# A nanobody against a bacterial DUF2155 domain-containing protein

The starting design is a 125-residue nanobody (VHH) that meets its target, a bacterial DUF2155 domain-containing protein, largely through CDR3. No binding was measured; every structure and outcome here is a computational prediction.

Target sequence: MVHQVISVSFLASVLSACQERTEKPHDKLQPSTSHRTTKEKTVIVPPDVIRRWKAVRIAVIDKTRGTENIYVVPIGATFPVPSSALSITVEAFLPAFTMEGATITTSSNELVNPGAKVRISEHGSTVFQGWLFSKFPNTHAVTNPKYGFSLIGVVPASR

Starting nanobody: QVQLVESGGGSVQAGGSLRLSCAASGRTLSNYDMAWFRQAPGKERENVAVIAADGGGAYYAESVKGRFTISRDNAKNTVYLQMNSLKPEDTAVYYCAAIPASGLLYFDADDFHYWGQGTQVTVSS

Computed backbone of the complex, before any changes:
Amino acid sequence: MVHQVISVSFLASVLSACQERTEKPHDKLQPSTSHRTTKEKTVIVPPDVIRRWKAVRIAVIDKTRGTENIYVVPIGATFPVPSSALSITVEAFLPAFTMEGATITTSSNELVNPGAKVRISEHGSTVFQGWLFSKFPNTHAVTNPKYGFSLIGVVPASR
Amino acid sequence: QVQLVESGGGSVQAGGSLRLSCAASGRTLSNYDMAWFRQAPGKERENVAVIAADGGGAYYAESVKGRFTISRDNAKNTVYLQMNSLKPEDTAVYYCAAIPASGLLYFDADDFHYWGQGTQVTVSS
């Protein structure tokens, strides 16, 4: 069940959502092995995006306290979330997320479909590494029972 | 544990349409982000579309935007890929994939935990 897949159960199970990839094992219906490539998509951030955008705004929802706090996280930085064991690393920001083949990049430097690649760690160990999007946030899905995350804005470089 | 079975593949002439289905068993899909991938002969498996568990967003490869639509019907425990205006370049084995929802979205094949066996789509000129 991974552990805590569902969640109520949840994902907490994200620890178990922190399951290792790599397996081929399948459950009861004995699904056959699918062949998969191991290649990650290459994230290409054009230099003019790096020059224009310096930080993102991330809302962290503490479900146990019923609070929401907005933090400014510099792109490329790791931010420890106060009063928690969490930290958030913003690995990349794309103002107009697009993907094709082996590549993820941006179609322009305008805020058309902003996305941030993030790594979320708990007690120093990565628990999630994926994408947050401001235009279509996935905040209503079953998520970590204690926390939710949203990309709610971006901060341009001064001057 | 989620078991995924694709159906709806087949042969069609360019310009035609097909609808792929991915039926799940073992667990409900309501807690999973779902994706379609495809692999043409001699090519790497590539992401075609991703849909969030809550239905809040769908994301597409540029080559299929405007022609393909991913959707989900949680009551039927099924994910669909409606493929319109098919081109010979769409010829591939199409795979359904799932990952437990976490609030983040994923686009690499190696991120996904569960996979179907695939269904062949062949588009002739």
């Amino acid at each position: 069940m991974v552990h805590q897949v569902i969640s109520v159960s949840f994902l907490a199970s994200v620890l178990s959502a922190c399951q290792e990839r790599t397996e081929k094992p399948h459950d009861k219906l004995q699904p056959s092995t699918s062949h998969r490539t191991t290649k990650e998509k290459t994230v290409i951030v054009p230099p003019d995006v790096i020059r224009r955008w310096k930080a993102v705004r991330i809302a962290v929802i503490d479900k146990t306290r019923g609070t929401e706090n907005i933090y400014v996280v510099p792109i490329g930085a790791t931010f420890p979330v106060p009063s928690s064991a969490l930290s958030i690393t913003v690995e990349a920001f794309l103002p107009a997320f697009t993907m094709e083949g082996a590549t993820i990049t941006t179609s322009s430097n305008e805020l058309v479909n902003p996305g941030a690649k993030v790594r979320i760690s708990e007690h120093g160990s990565t628990v999630f590494q994926g994408w947050l999007f401001s235009k279509f946030p996935n905040t209503h899905a079953v998520t970590n029972p204690k926390y939710g995350f949203s990309l709610i804005g971006v901060v341009p470089a001064s001057r | 544990q989620v078991q995924l079975v694709e159906s709806g593949g087949g042969s069609v002439q360019a310009g035609g349409s097909l609808r792929l289905s991915c039926a799940a068993s073992g667990r409900t899909l309501s807690n999973y982000d779902m994706a379609w991938f495809r692999q043409a002969p001699g090519k790497e498996r590539e992401n075609v579309a991703v849909i969030a568990a809550d239905g809040g967003g769908a994301y597409y490869a540029e080559s299929v935007k405007g022609r393909f639509t991913i959707s989900r019907d949680n009551a039927k425990n099924t994910v669909y890929l409606q493929m319109n205006s098919l081109k010979p370049e769409d010829t591939a084995v199409y795979y359904c994939a799932a990952i437990p929802a976490s609030g983040l979205l994923y686009f690499d094949a190696d991120d996904f935990h569960y996979w179907g066996q695939g269904t062949q789509v062949t588009v002739s000129s």

Residues are numbered sequentially along each chain, not by an antibody scheme.

In the binder's CDR3, L104 lies against the target's V118 and the strand running from F128 to L132, while L105 forms a backbone hydrogen bond with W131 of that strand. The binder's F107 sits among the target's K41, F97, M99, I104, W131 and F133. From CDR2, Y59 reaches the target's F133 and F136, and the framework residues E62 and S63 hydrogen-bond to the target's T98–E100 segment.

Each variant mutates the binder and is compared with the working design, the best one so far.

## I99→T + L105→F

With I99→T + L105→F, both in CDR3, predicted affinity is higher. Position 99 has no lasting target contact as either residue. At 105, phenylalanine keeps leucine's backbone hydrogen bond to the target's W131 and its contact with F133, and also reaches F136.

An aromatic ring beside these target rings is a plausible source of the gain, but the pose also shifts and neither mutation is tested alone. This variant becomes the working design.

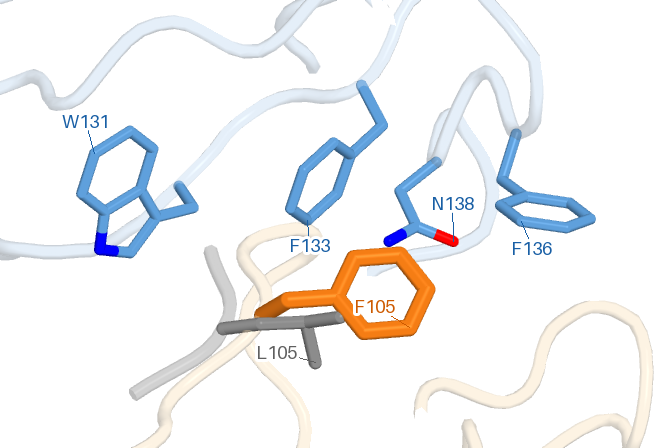
L105→F beside the target's W131, F133, F136 and N138, with the old side chain gray, the new one orange and target residues blue. The close-ups each come from a single predicted structure, whose polar contacts are dashed; some don't hold up in repeat predictions, and the text doesn't count them.

## Y59→S

Y59→S, in CDR2, ranks far worse. In the working design, the tyrosine rests against the target's F97, N113, F133 and F136 and hydrogen-bonds to N113. With serine, the nanobody cannot be placed reliably. Serine retains a hydroxyl but lacks the ring and its reach, so it probably cannot span this aromatic patch.

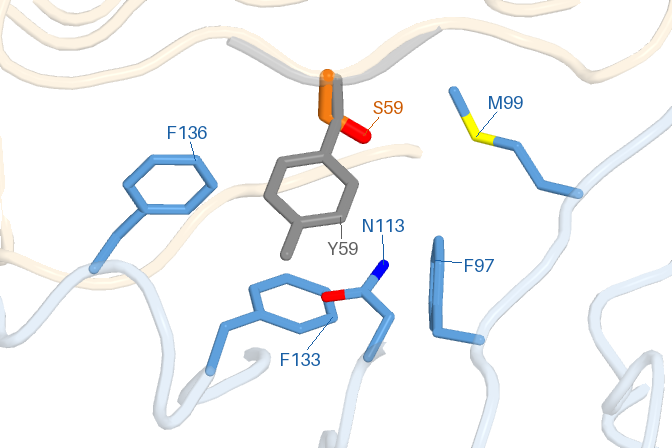
Y59→S laid onto the working design's pose, with the target's F97, M99, N113, F133 and F136.

## F107→W

The CDR3 mutation F107→W is predicted to bind much more weakly. The phenylalanine is nestled among the target's K41, F97, M99, I104, W131 and F133, whereas the tryptophan variant has no dependable pose. Both residues are aromatic, so the likely problem is fit: the larger indole may be too much for this site.

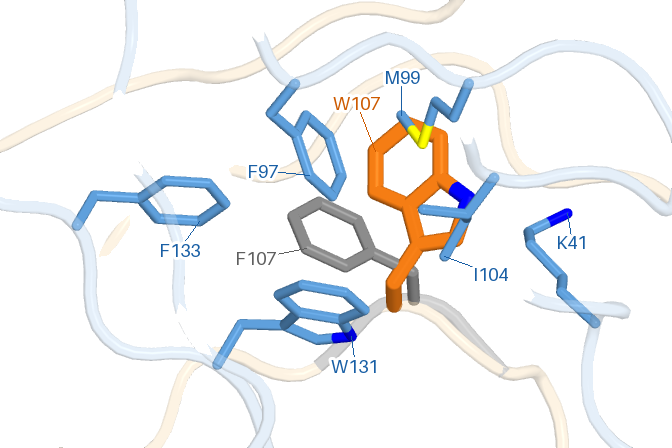
F107→W overlaid on the working design's pose, among the target's K41, F97, M99, I104, W131 and F133.

## G57→S + S102→K

G57→S in CDR2 plus S102→K in CDR3 comes out far behind in the prediction. Serine 57 makes fuller contact with the target's F136, which glycine only grazes, and lysine 102 lies against the target's F128 as serine did. Elsewhere, the binder's E62 loses contact with the target's T98. These modest changes do not explain so large a drop.

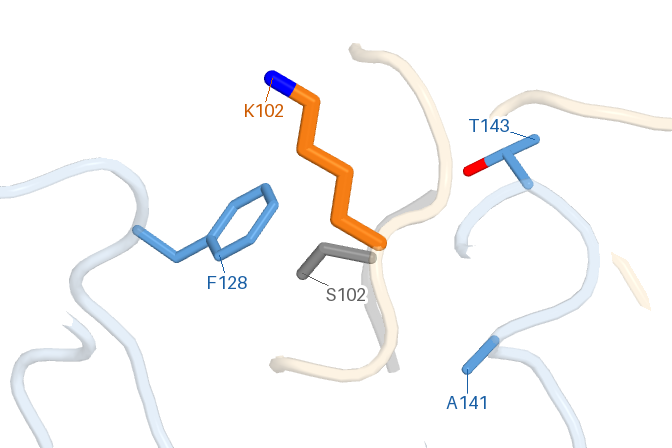
S102→K with the target's F128, A141 and T143.

## Y59→E + F105→L

Predicted affinity is far lower for Y59→E + F105→L, and the binder's position becomes uncertain. In the working design, both rings contact the target's F133 and F136. This variant replaces the CDR2 ring with a charge and returns the CDR3 position to its starting leucine, which probably leaves that hydrophobic patch poorly covered.

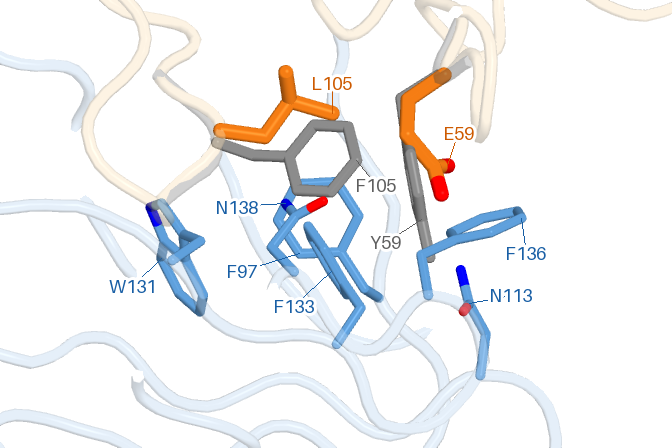
Y59→E + F105→L laid onto the working design's pose, with the target's F97, N113, W131, F133, F136 and N138.

## A101→T + L104→H

A101→T + L104→H, both in CDR3, ranks far worse. The binder's A101 hydrogen-bonds through its backbone to the target's T143, and L104 covers the target's V118, F128–G130 and L132. No trustworthy pose emerges for the variant. A branched threonine might disturb the backbone pairing, or a polar histidine might suit the hydrophobic site poorly; the two effects cannot be separated.

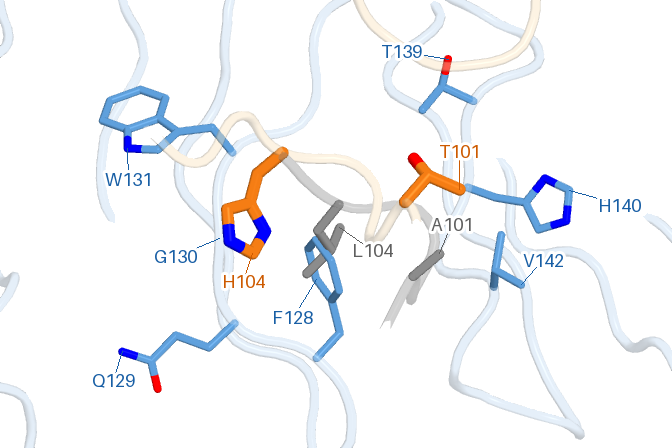
L104→H and A101→T with the target's F128, Q129, G130, W131, T139, H140 and V142.

## G57→A + A109→I

For G57→A + A109→I, predicted affinity is lower. Alanine 57 in CDR2 sits more firmly against the target's F136 than glycine does. In CDR3, isoleucine 109 brushes the target's K39, where alanine had no consistent contact. The added contact brings no net benefit. Glycine may permit a CDR2 backbone shape that other residues strain, though this pair cannot establish that.

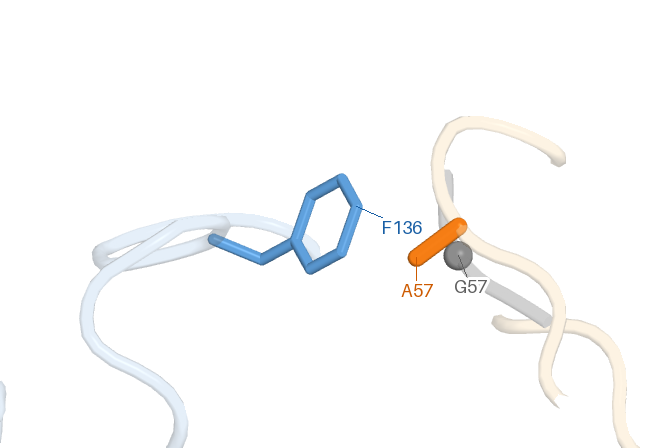
G57→A next to the target's F136.

## P100→N + D110→H

The CDR3 pair P100→N + D110→H comes out far behind in the prediction, with no well-defined pose. The original residues only skim the target, proline at T143 and aspartate at T38, so lost contacts offer little explanation. Proline restricts the backbone and may help hold the loop in shape.

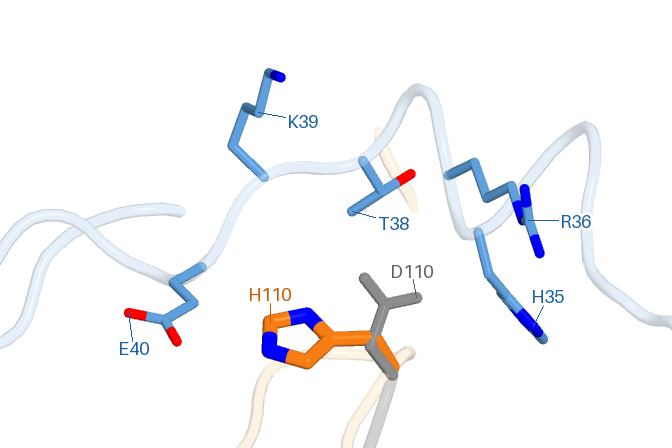
D110→H overlaid on the working design's pose, near the target's H35, R36, T38, K39 and E40.

## P100→V + L104→M

With P100→V + L104→M in CDR3, the nanobody is predicted to bind much more weakly. Valine gives up proline's faint contact with the target's T143. Methionine occupies much the same site as leucine, gaining the target's I120 but losing L132.

The pose shifts, and the binder's E62 and Y106 lose contact with the target's T98 and G130, respectively. Both new side chains are more flexible than those they replace, so either could be unsettling the loop.

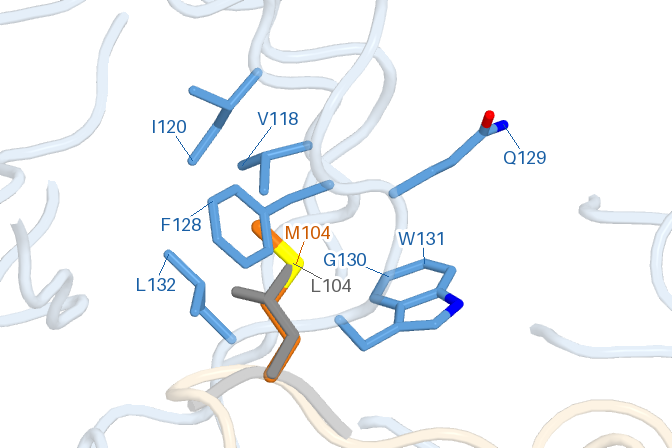
L104→M with the target's V118, I120 and F128–L132.

## A101→S + D108→W

A101→S + D108→W, again in CDR3, ranks far worse. Serine 101 loses alanine's backbone hydrogen bonds to the target's T143. Tryptophan 108 leans on the target's K41 and I104, giving up aspartate's hydrogen bond to the K41 backbone. The pose moves, and the binder's F107 also parts from K41.

D108 sits close to the target's like-charged E40, but any relief from removing that repulsion appears to be outweighed by the losses.

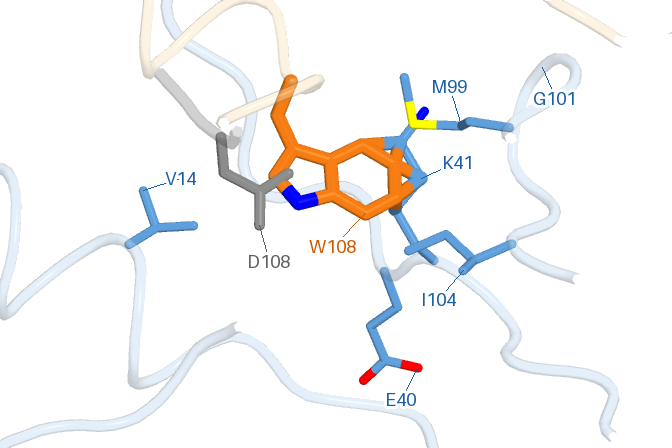
D108→W with the target's V14, E40, K41, M99, G101 and I104.

## Y59→E

With Y59→E alone, predicted affinity is far lower and the pose is unreliable. The binder's F105 is retained this time, so glutamate at 59 is enough to cause a large loss. A carboxylate could accept a hydrogen bond from the target's N113, but it is a poor partner for F97, F133 and F136. Together with the serine variant, this suggests that the tyrosine ring matters.

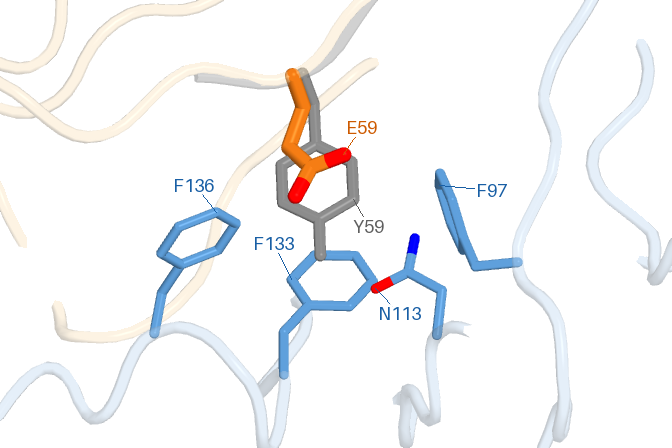
Y59→E laid onto the working design's pose, with the target's F97, N113, F133 and F136.

## G57→Y + D108→W

G57→Y + D108→W comes out far behind in the prediction and yields no credible placement. Large rings replace a CDR2 glycine that grazes the target's F136 and a CDR3 aspartate that hydrogen-bonds to the backbone of the target's K41. Losing glycine's freedom or aspartate's hydrogen bond could each contribute.

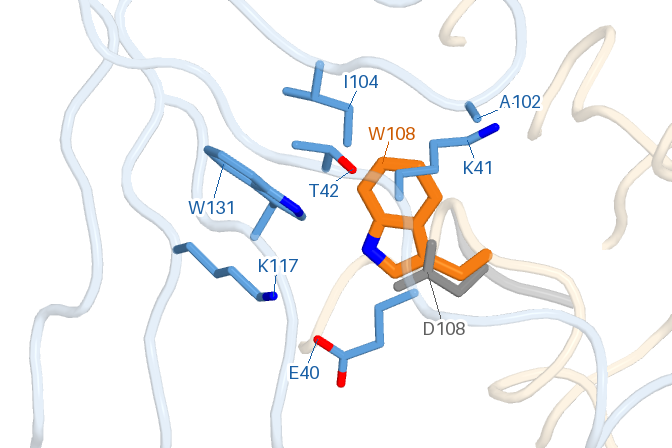
D108→W overlaid on the working design's pose, with the target's E40, K41, T42, A102, I104, K117 and W131.

## A58→L + P100→D

The variant A58→L + P100→D ranks far worse, and its pose is unresolved. A58 in CDR2 and P100 in CDR3 make only marginal contact, with the target's F136 and T143 respectively. Every replacement of P100 has accompanied a large loss, which fits a role in shaping the loop, although each came with a second mutation.

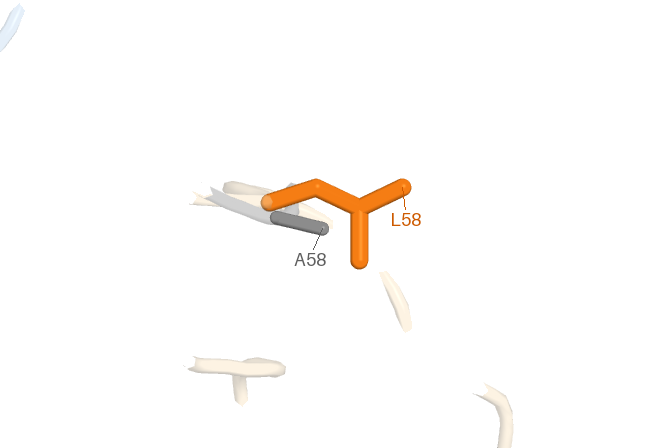
A58→L laid onto the working design's pose, with no target residue close enough to be drawn.

## G57→I + D110→L

Predicted affinity is much lower with G57→I + D110→L. The CDR2 glycine and CDR3 aspartate lie at the fringe of the interface, by the target's F136 and T38, and the variant finds no convincing pose. Isoleucine may strain CDR2, while leucine may be a poor match for the target's polar, charged loop around T38.

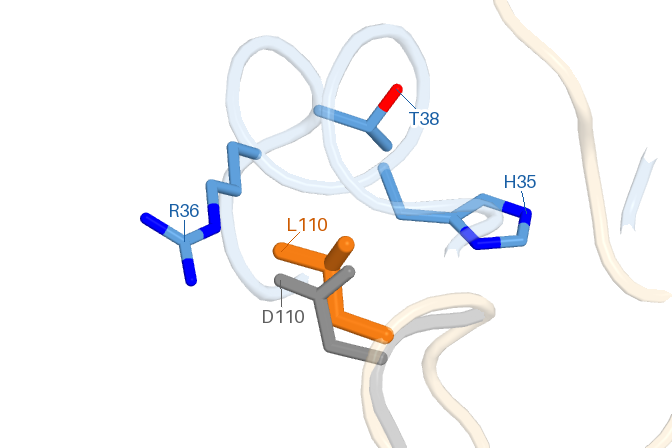
D110→L overlaid on the working design's pose, near the target's H35, R36 and T38.

## A58→L + L104→G

A58→L + L104→G is predicted to bind far more weakly, with no reliable pose. The CDR2 alanine has just a slight contact with the target's F136. Glycine in CDR3, however, removes the side chain that covers the target's V118, F128–G130 and L132. Emptying that site is a likely cause, though A58→L may share in the loss.

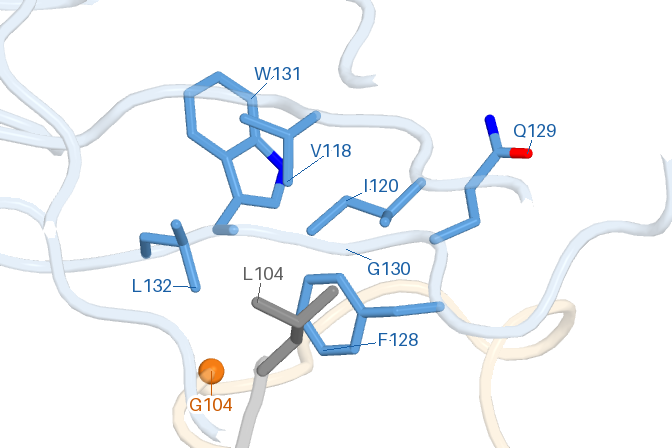
L104→G with the target's V118, I120 and F128–L132.

## L104→F

L104→F, in CDR3, comes out ahead in the prediction. Phenylalanine keeps leucine's contacts with the target's V118, F128, G130 and L132, drops Q129, and extends to I120 and F149. The binder's Y106 also gains a hydrogen bond to the backbone of the target's Q129.

As a single mutation, this one earns the credit. A large, rigid, nonpolar ring seems to fill the site better than leucine does. The mutation is carried into the working design.

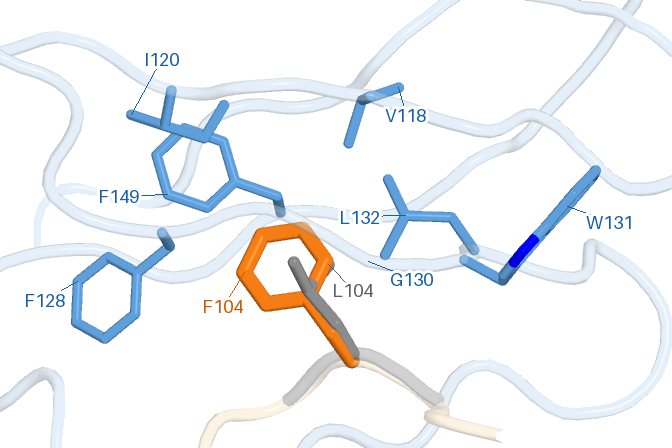
L104→F among the target's V118, I120, F128, G130, W131, L132 and F149.

## G56→Y + F112→P

G56→Y + F112→P ranks far worse than the updated working design, and its placement is uncertain. G56 in CDR2 scarcely meets the target's F136, and F112 in CDR3 has no persistent target contact. The cause may lie within the nanobody, since removing a glycine and introducing a proline both restrict the shapes a loop can take.

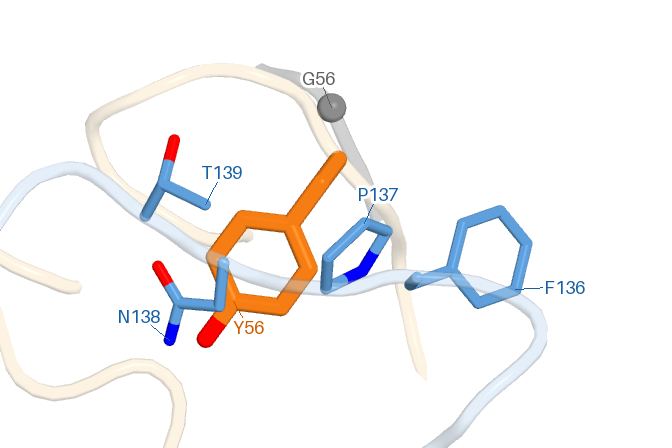
G56→Y laid onto the working design's pose, with the target's F136, P137, N138 and T139.

## The final design

The best design overall carries I99→T + L104→F + L105→F. It ranks far better than the start, and its interface is predicted with confidence.

Final nanobody: QVQLVESGGGSVQAGGSLRLSCAASGRTLSNYDMAWFRQAPGKERENVAVIAADGGGAYYAESVKGRFTISRDNAKNTVYLQMNSLKPEDTAVYYCAATPASGFFYFDADDFHYWGQGTQVTVSS

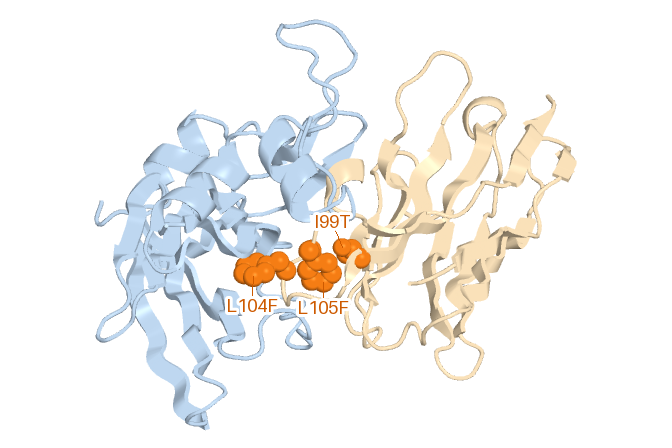
The whole final complex, with the target pale blue, the binder pale orange and the side chains that differ from the start as orange spheres.

## What this target wants from a binder

The predictions favor aromatic side chains matched in size to the target's hydrophobic surfaces. At binder position 104, they favor phenylalanine, which reaches the target's I120 and F149. Around the target's F133 and F136, they favor tyrosine at 59, with its hydrogen bond to N113, and probably phenylalanine at 105. At 107, beside the target's F97, M99 and W131, phenylalanine is strongly preferred to tryptophan.

Hydrogen bonds to or from the backbone frame these rings. The binder's A101 pairs with the target's V142 and T143, F105 with W131, and E62 with M99, while the binder's Y106 and D108 bond to the target's backbone at Q129 and K41.

The clearest things to avoid are a small or charged residue at 59 and extra bulk at 107. On weaker evidence, drawn from paired mutations, the predictions also favor keeping the binder's G56, G57, A58, P100, A101, D108, D110 and F112. Several of these hardly contact the target, but that does not make them safe to change.